The starting design is a 112-residue nanobody (VHH) directed at a DUF3828 domain-containing protein from Brevundimonas. Every structure and outcome described here is a computational prediction, untested by experiment.

Target sequence: MRLVALLTTALVTTGCGPAAINTSGEAASDAGVTEQTTAQTGTQPQARAEVEIETFARELYTQMFEDGLAPLDEANRGLWTPEAWAAIEAAWARDPGAISADPLCFCQDPTGMEAGTITARFTGDDAAEAVVALSPAGEPVQVTLRLKRIDDVWRIEDVLDPDGGSFRQALADGRA

Starting nanobody: EVQLVESGGGLVQAGGSLRLSCVASGIISNLNYMAWYRQPPGNERDWVATIHKDELKYADSVKGRFTVSRDNAKNTLYLQMNSLEPEDTATYYCWDLSRFIWGQGTLVTVSS

Folding the sequences together gives this model.
Amino acid sequence: MRLVALLTTALVTTGCGPAAINTSGEAASDAGVTEQTTAQTGTQPQARAEVEIETFARELYTQMFEDGLAPLDEANRGLWTPEAWAAIEAAWARDPGAISADPLCFCQDPTGMEAGTITARFTGDDAAEAVVALSPAGEPVQVTLRLKRIDDVWRIEDVLDPDGGSFRQALADGRA
Amino acid sequence: EVQLVESGGGLVQAGGSLRLSCVASGIISNLNYMAWYRQPPGNERDWVATIHKDELKYADSVKGRFTVSRDNAKNTLYLQMNSLEPEDTATYYCWDLSRFIWGQGTLVTVSS
């Protein structure tokens, strides 16, 4: 089983802010116009992070559901932040049955599940969330991935269930 | 496709023994992270035993009576159950705790 290695190549999105498209100024070459003026630069960092996050989450769930990626196999510890992985190991050391459901879906059996809509947002320079709609036999269930970028690689810091319950907190409580 | 198949359940007298098998196939290519659970009638699933790499751990209620082993060449997990008691009556499941894949279960009934 290999680590999920998401490409950091994000689709370039044209999120130009401040330039206006309304041309007609006498200094038309760069009219700090509301439309085209600010289109001088490339992709905004936040827009690129959102595409990277959506790509990361899509690939993660595809590999899990289609390729049998084992999120808690030590070979895949790189999916997690070092702190999250350490929490998983500490929970197992205390109680071998501490993790009884798949933390990426909060489900007993991910067989037949698919990832639907993924909505991503940047929550800091190297922090993000991805809300993933999952379809276990028909009814959507949402989970939220809390992600950190470490050395230019996105990793899972925590997962929230549909009610906002934290996997990391459940590990600490001995009831994941 | 069914990935884990348990067998070896049945009716046994108290004090008797059974050996359960769990054959893994498909995407389950190693048995490094495996567990046995059981679900008594009308109750929640209870943890029985875990293999975590080379470490074996058992629930207190089965220590000394149950032994987990595996045969990696046959991709098969075993649960040897000795000195069975009526409270051991349950459907027994094997579980891949790294992929969260459950078997279909095998029923063990211990009569007095």

Residues are numbered sequentially along each chain, not by an antibody scheme. In the starting model, the nanobody's CDR3 lies along the target's loops: W95 rests on target I99 and S100, S98 on target D73, and F100 on target L72, I99 and A101 through P103. Nanobody R99 meets target A70 and hydrogen-bonds to the backbone of target G68.

Target W92 is covered by nanobody H52 and L97, and target P96 by W47, T50 and K57. Target E74 forms a salt bridge with nanobody K53 and a backbone hydrogen bond with Y33, while framework W102 hydrogen-bonds to target Q108.

Each variant carries changes to the nanobody and is compared with the parent sequence, the best design up to that point.

## Variant 1: H52N/L97E

H52N/L97E is predicted to be deleterious. In the parent sequence, H52 in CDR2 and L97 in CDR3 both lie against target W92, whereas the variant cannot be placed reliably. Losing a ring and putting a carboxylate beside the indole could each spoil this largely nonpolar contact.

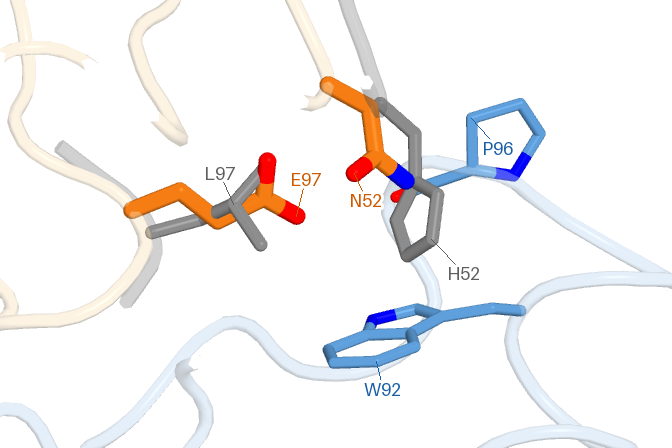
H52N/L97E near target W92 and P96, with old side chains in gray, new ones in orange and target residues in blue. Dashes in these pictures mark polar contacts in a single prediction; a bond that most other predictions lack is treated as absent in the text.

## Variant 2: Y33F/K57Q

The prediction for Y33F/K57Q is deleterious, with no dependable binding mode. Phenylalanine lacks the hydroxyl of CDR1 Y33, which touches target D73 and hydrogen-bonds to the E74 backbone. Glutamine shortens and neutralizes CDR2 K57, which lies on target P96. Either loss could be responsible.

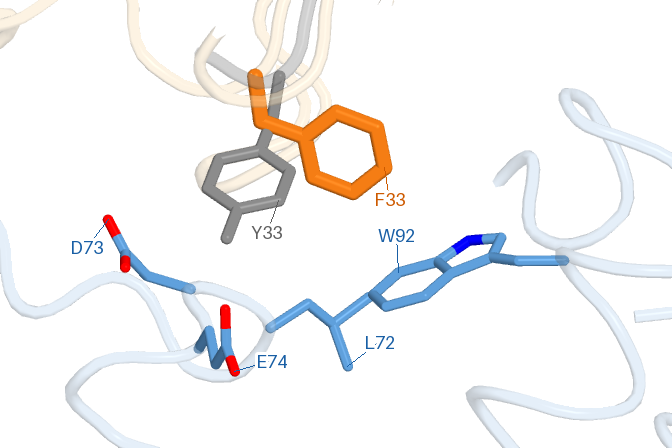
Y33F with target L72, D73, E74 and W92.

## Variant 3: N30D/L31K

N30D/L31K, in CDR1, is predicted to be deleterious and leaves the docking uncertain. Nanobody N30 only grazes target D73, and L31 has no consistent partner, so lost contacts explain little. An aspartate might be repelled by D73, or the new charges might reshape the loop.

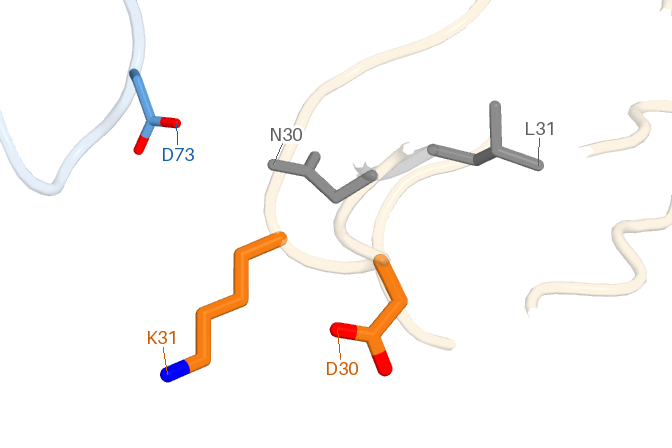
N30D/L31K near target D73, with the variant laid onto the parent's pose.

## Variant 4: H52T/F100N

Pairing H52T with F100N is predicted to be deleterious, and no trustworthy complex emerges. Nanobody H52 covers target W92, while F100 spreads over target L72, I99 and A101 through P103. Both rings give way to small polar side chains, which probably leave these surfaces poorly covered.

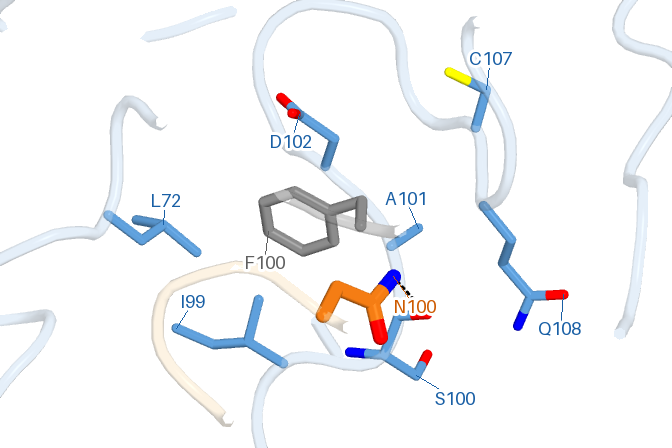
F100N with target L72, I99 through D102, C107 and Q108.

## Variant 5: H52S/F100M

For H52S/F100M, the predicted effect is deleterious. Methionine keeps position 100 hydrophobic for target L72 and I99, but serine offers target W92 much less surface than histidine, and the placement is unreliable. Every replacement of H52 so far accompanies a setback, though always with a second change.

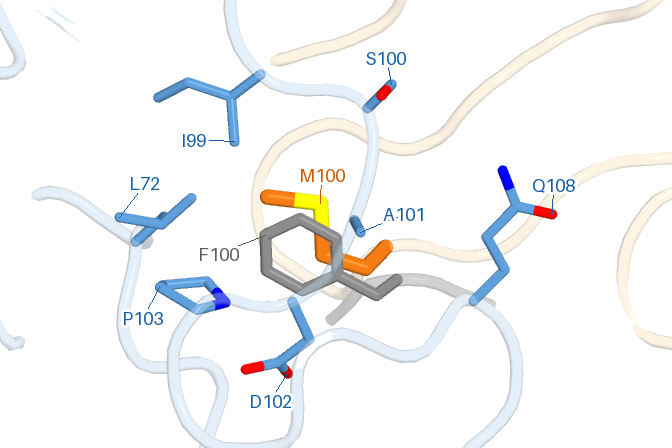
F100M with target L72, I99 through P103, and Q108.

## Variant 6: S98T/F100I

The CDR3 pair S98T/F100I is predicted to be deleterious. Threonine adds a methyl group where S98 meets target D73, and isoleucine shortens the reach of position 100 over the target's loops. The variant has no well-defined pose; two β-branched residues so close together may constrain CDR3 unfavorably.

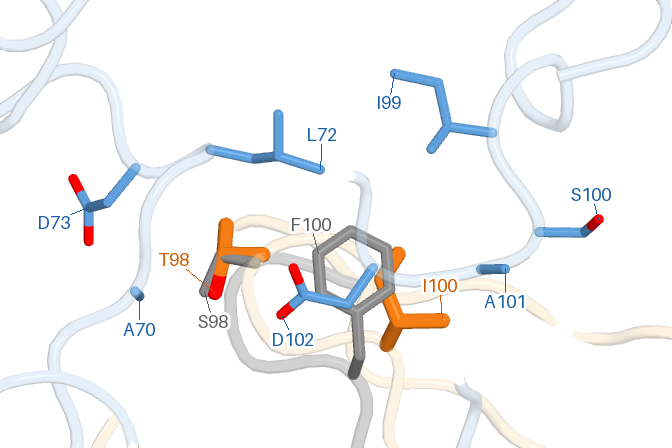
S98T/F100I with target A70, L72, D73 and I99 through D102.

## Variant 7: K53G/F100I

K53G/F100I also has a deleterious predicted effect, without a credible docking. Glycine removes the salt bridge from nanobody K53 to target E74 and may loosen CDR2, while isoleucine again replaces the broad F100 ring. The two effects cannot be separated.

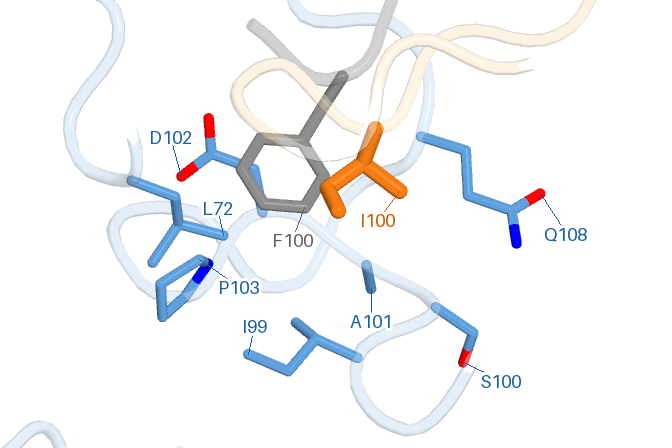
F100I with target L72, I99 through P103, and Q108.

## Variant 8: Y33W/K57R

Y33W/K57R is predicted to be deleterious. The changes preserve aromatic character near target D73 and E74 and positive charge beside target P96, yet the nanobody cannot be positioned with confidence. Both new side chains are bulkier, so crowding is one possible cause.

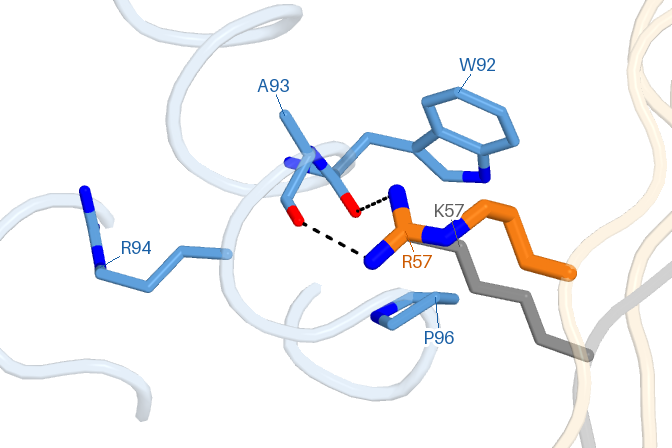
K57R with target W92, A93, R94 and P96.

## Variant 9: Y33F/S98P

Y33F/S98P is predicted to be beneficial and becomes the parent sequence. Nanobody F33 gives up the tyrosine's contacts with target D73 and E74 and settles against W92. Nanobody P98 keeps the serine's contact with target D73 and adds L72, a suitable partner for its nonpolar ring.

Nanobody R99 trades its hydrogen bond to the target G68 backbone for a salt bridge with D73. Meanwhile, nanobody L97 leaves target W92, and W102 loses its bond to the target Q108 backbone. Proline may stiffen CDR3 in a useful shape, but Y33F, which fares poorly alongside K57Q, could also contribute here.

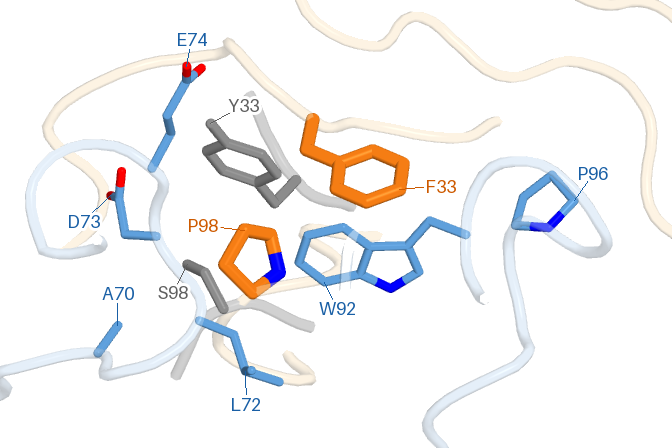
Y33F/S98P with target A70, L72, D73, E74, W92 and P96.

## Variant 10: N30L/K53Q

Against the new parent sequence, N30L/K53Q is predicted to be deleterious. Nanobody N30 now hydrogen-bonds to target D73, whereas leucine finds no stable partner. Nanobody K53 forms salt bridges with target E74 and E89, and glutamine manages only a hydrogen bond to E74. Nanobody R99 also slips off target A70. This acidic surface appears to prefer hydrogen-bond donors and positive charge.

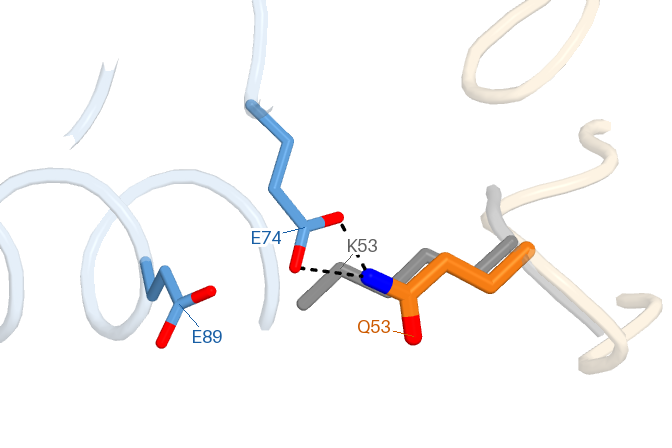
K53Q with target E74 and E89.

## Variant 11: T50N/R99K

T50N/R99K is predicted to be strongly deleterious, with no reliable pose. In the parent sequence, CDR2 T50 rests on target P96, and R99 touches target A70 while pairing with D73. Lysine keeps the charge but lacks arginine's reach and forked hydrogen bonding, and asparagine may be too polar for the proline ring.

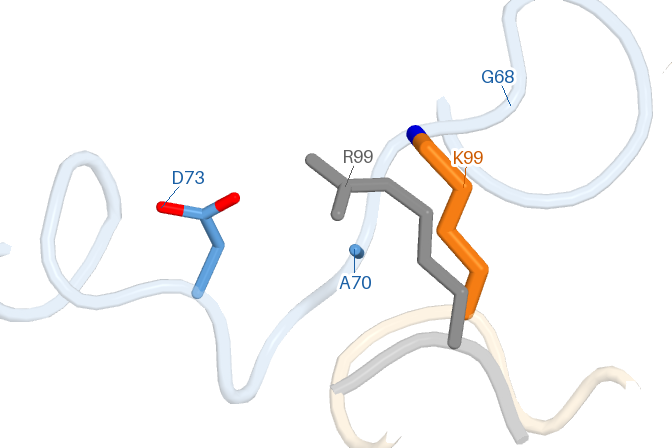
R99K with target G68, A70 and D73.

## Variant 12: K57A/R99W

For K57A/R99W, the prediction is markedly deleterious. Alanine cannot make the hydrogen bond that nanobody K57 now donates to the target A93 backbone, and tryptophan cannot form a salt bridge with target D73. Losing polar anchors in both CDR2 and CDR3 may be why the docking becomes uncertain.

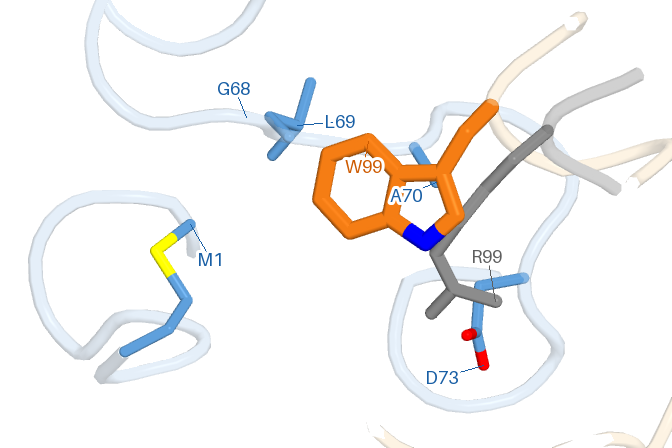
R99W with target M1, G68, L69, A70 and D73.

## Variant 13: T50R/R99F

A strongly deleterious effect is predicted for T50R/R99F. Arginine puts a long, charged side chain where compact T50 meets target P96, and phenylalanine offers target D73 no countercharge. No convincing complex forms, so the arginine gained in CDR2 does not appear to make up for the one lost in CDR3.

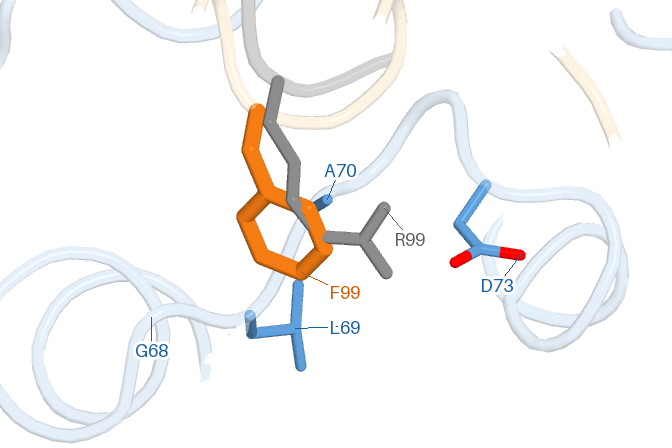
R99F near target G68, L69, A70 and D73, with the variant laid onto the parent's pose.

## Variant 14: T50A/R99S

T50A/R99S is predicted to be highly deleterious and yields no dependable placement. Both side chains shrink, making crowding an unlikely cause. Alanine presents less surface to target P96, and serine is uncharged and probably too short to engage target A70 and D73 as arginine does.

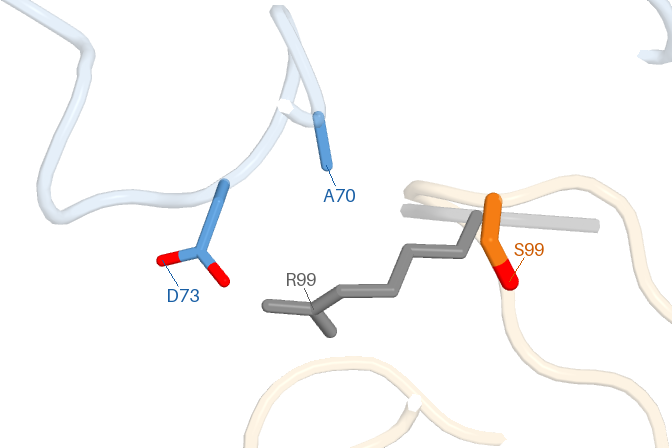
R99S with target A70 and D73.

## Variant 15: K53Y/R99H

K53Y/R99H is predicted to be severely deleterious, again with an unresolved pose. Tyrosine and a mostly neutral histidine cannot replace the salt bridges from nanobody K53 to target E74 and E89 and from R99 to target D73. Every variant lacking R99 suffers a large setback, which suggests the arginine matters, although it is never changed alone.

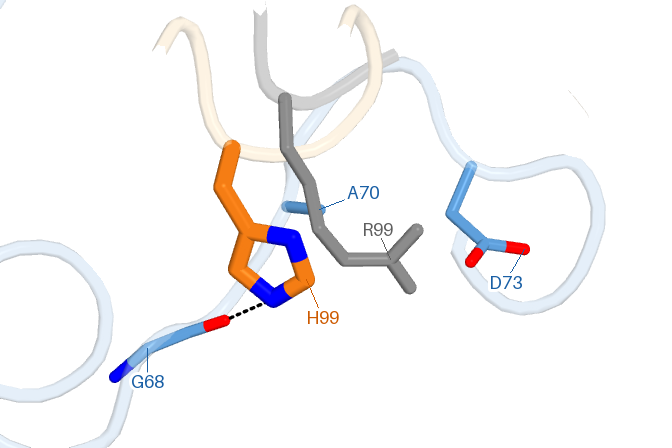
R99H with target G68, A70 and D73.

## Variant 16: L97A/F100I

The predicted effect of L97A/F100I is beneficial, and both changes pass into the parent sequence. Nanobody L97 only brushes target P96, and alanine lightly touches both P96 and W92. Nanobody I100 keeps the phenylalanine's contacts with target I99, S100 and A101 but releases L72 and D102. Framework Y37 gains a hydrogen bond to the target G97 backbone, while K57 loses its bond to target A93.

Smaller side chains may let the nanobody seat differently. F100I also appears in variants 6 and 7, both deleterious, so its effect may depend on its neighbors, or the other change in each pair may dominate.

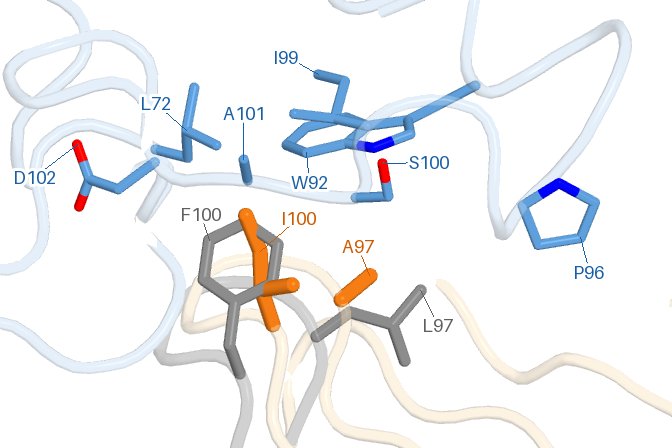
L97A/F100I with target L72, W92, P96 and I99 through D102.

## Variant 17: F33Y/A97E

F33Y/A97E is predicted to be strongly deleterious, and the complex is no longer well defined. In the parent sequence, F33 lies against target W92 and P96, with A97 just touching both. The changes bring a hydroxyl and a carboxylate to this nonpolar patch. Burying the charge is the likelier problem, since nanobody E97 also features in deleterious variant 1.

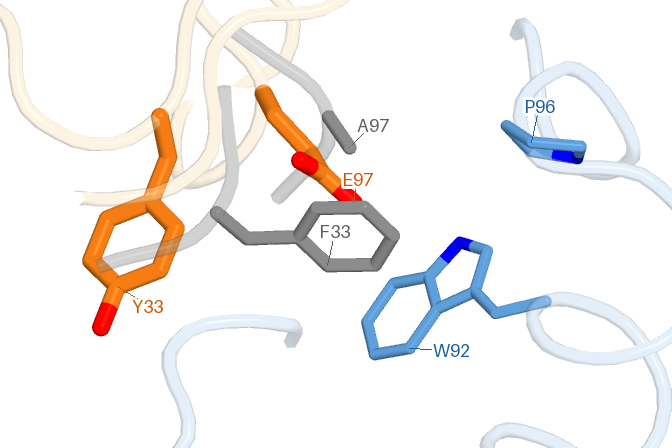
F33Y/A97E with target W92 and P96.

## Variant 18: S29Y/F33Y

S29Y/F33Y is predicted to be strongly beneficial and is carried forward. Nanobody S29 only skims target M1, whereas Y29 lies across target E74 and A75. Compared with phenylalanine, nanobody Y33 keeps target W92, leaves P96, and adds E74 and E89, hydrogen-bonding to the latter.

The rest of CDR1 adjusts: N30 switches its hydrogen bond from target D73 to E74, N32 also bonds to E74, and A35 meets target P96. Nanobody K53 leaves target E74 but still pairs with E89. Neither change is isolated, but Y33's good fit here points to A97E as the main liability in variant 17.

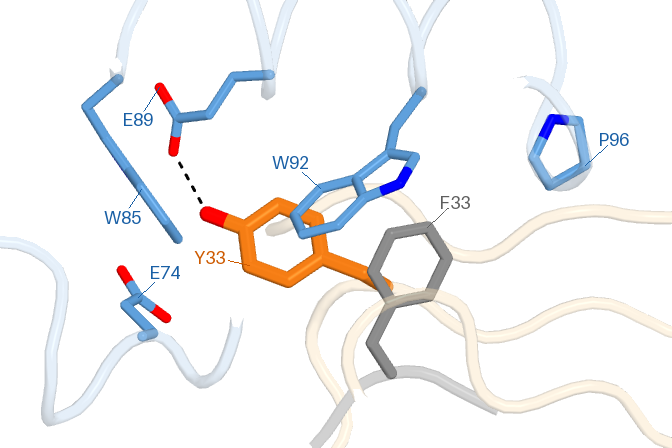
F33Y with target E74, W85, E89, W92 and P96.

## The resulting design

Variant 18 is the best overall, predicted to be far better than the start and modelled with a confident interface. Its net changes are S29Y/L97A/S98P/F100I, with position 33 back to tyrosine.

Final nanobody: EVQLVESGGGLVQAGGSLRLSCVASGIIYNLNYMAWYRQPPGNERDWVATIHKDELKYADSVKGRFTVSRDNAKNTLYLQMNSLEPEDTATYYCWDAPRIIWGQGTLVTVSS

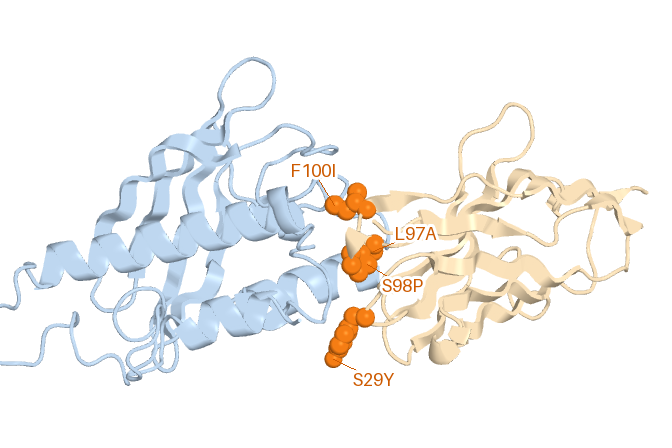
The final complex, with the target in pale blue, the nanobody in pale orange and side chains that differ from the start as orange spheres.

## What the target favors

The predictions favor close, uncharged packing around the target's helical W92 and loop P96. Nanobody Y33, H52, A97 and P98 cover W92, while A35, Y37, W47, T50 and W95 surround P96. Proline suits position 98, where it also meets target L72, and isoleucine at 100 is enough to cover target S100 and A101.

The target's acidic residues call for positive charges and hydrogen-bond donors. Target D73 pairs with nanobody R99, and E89 with K53 and the Y33 hydroxyl. Target E74 takes hydrogen bonds from nanobody N30 and N32, with the Y29 ring alongside. Nanobody Y37, H52, K57 and W95 add hydrogen bonds to the target backbone.

The predictions argue against glutamate at 97, replacing R99 even with lysine, neutralizing K53, and exchanging H52 for a small polar residue. All of this evidence comes from paired changes, and Y33F, F33Y and F100I each appear in both beneficial and deleterious variants, so a side chain is best judged together with its neighbors.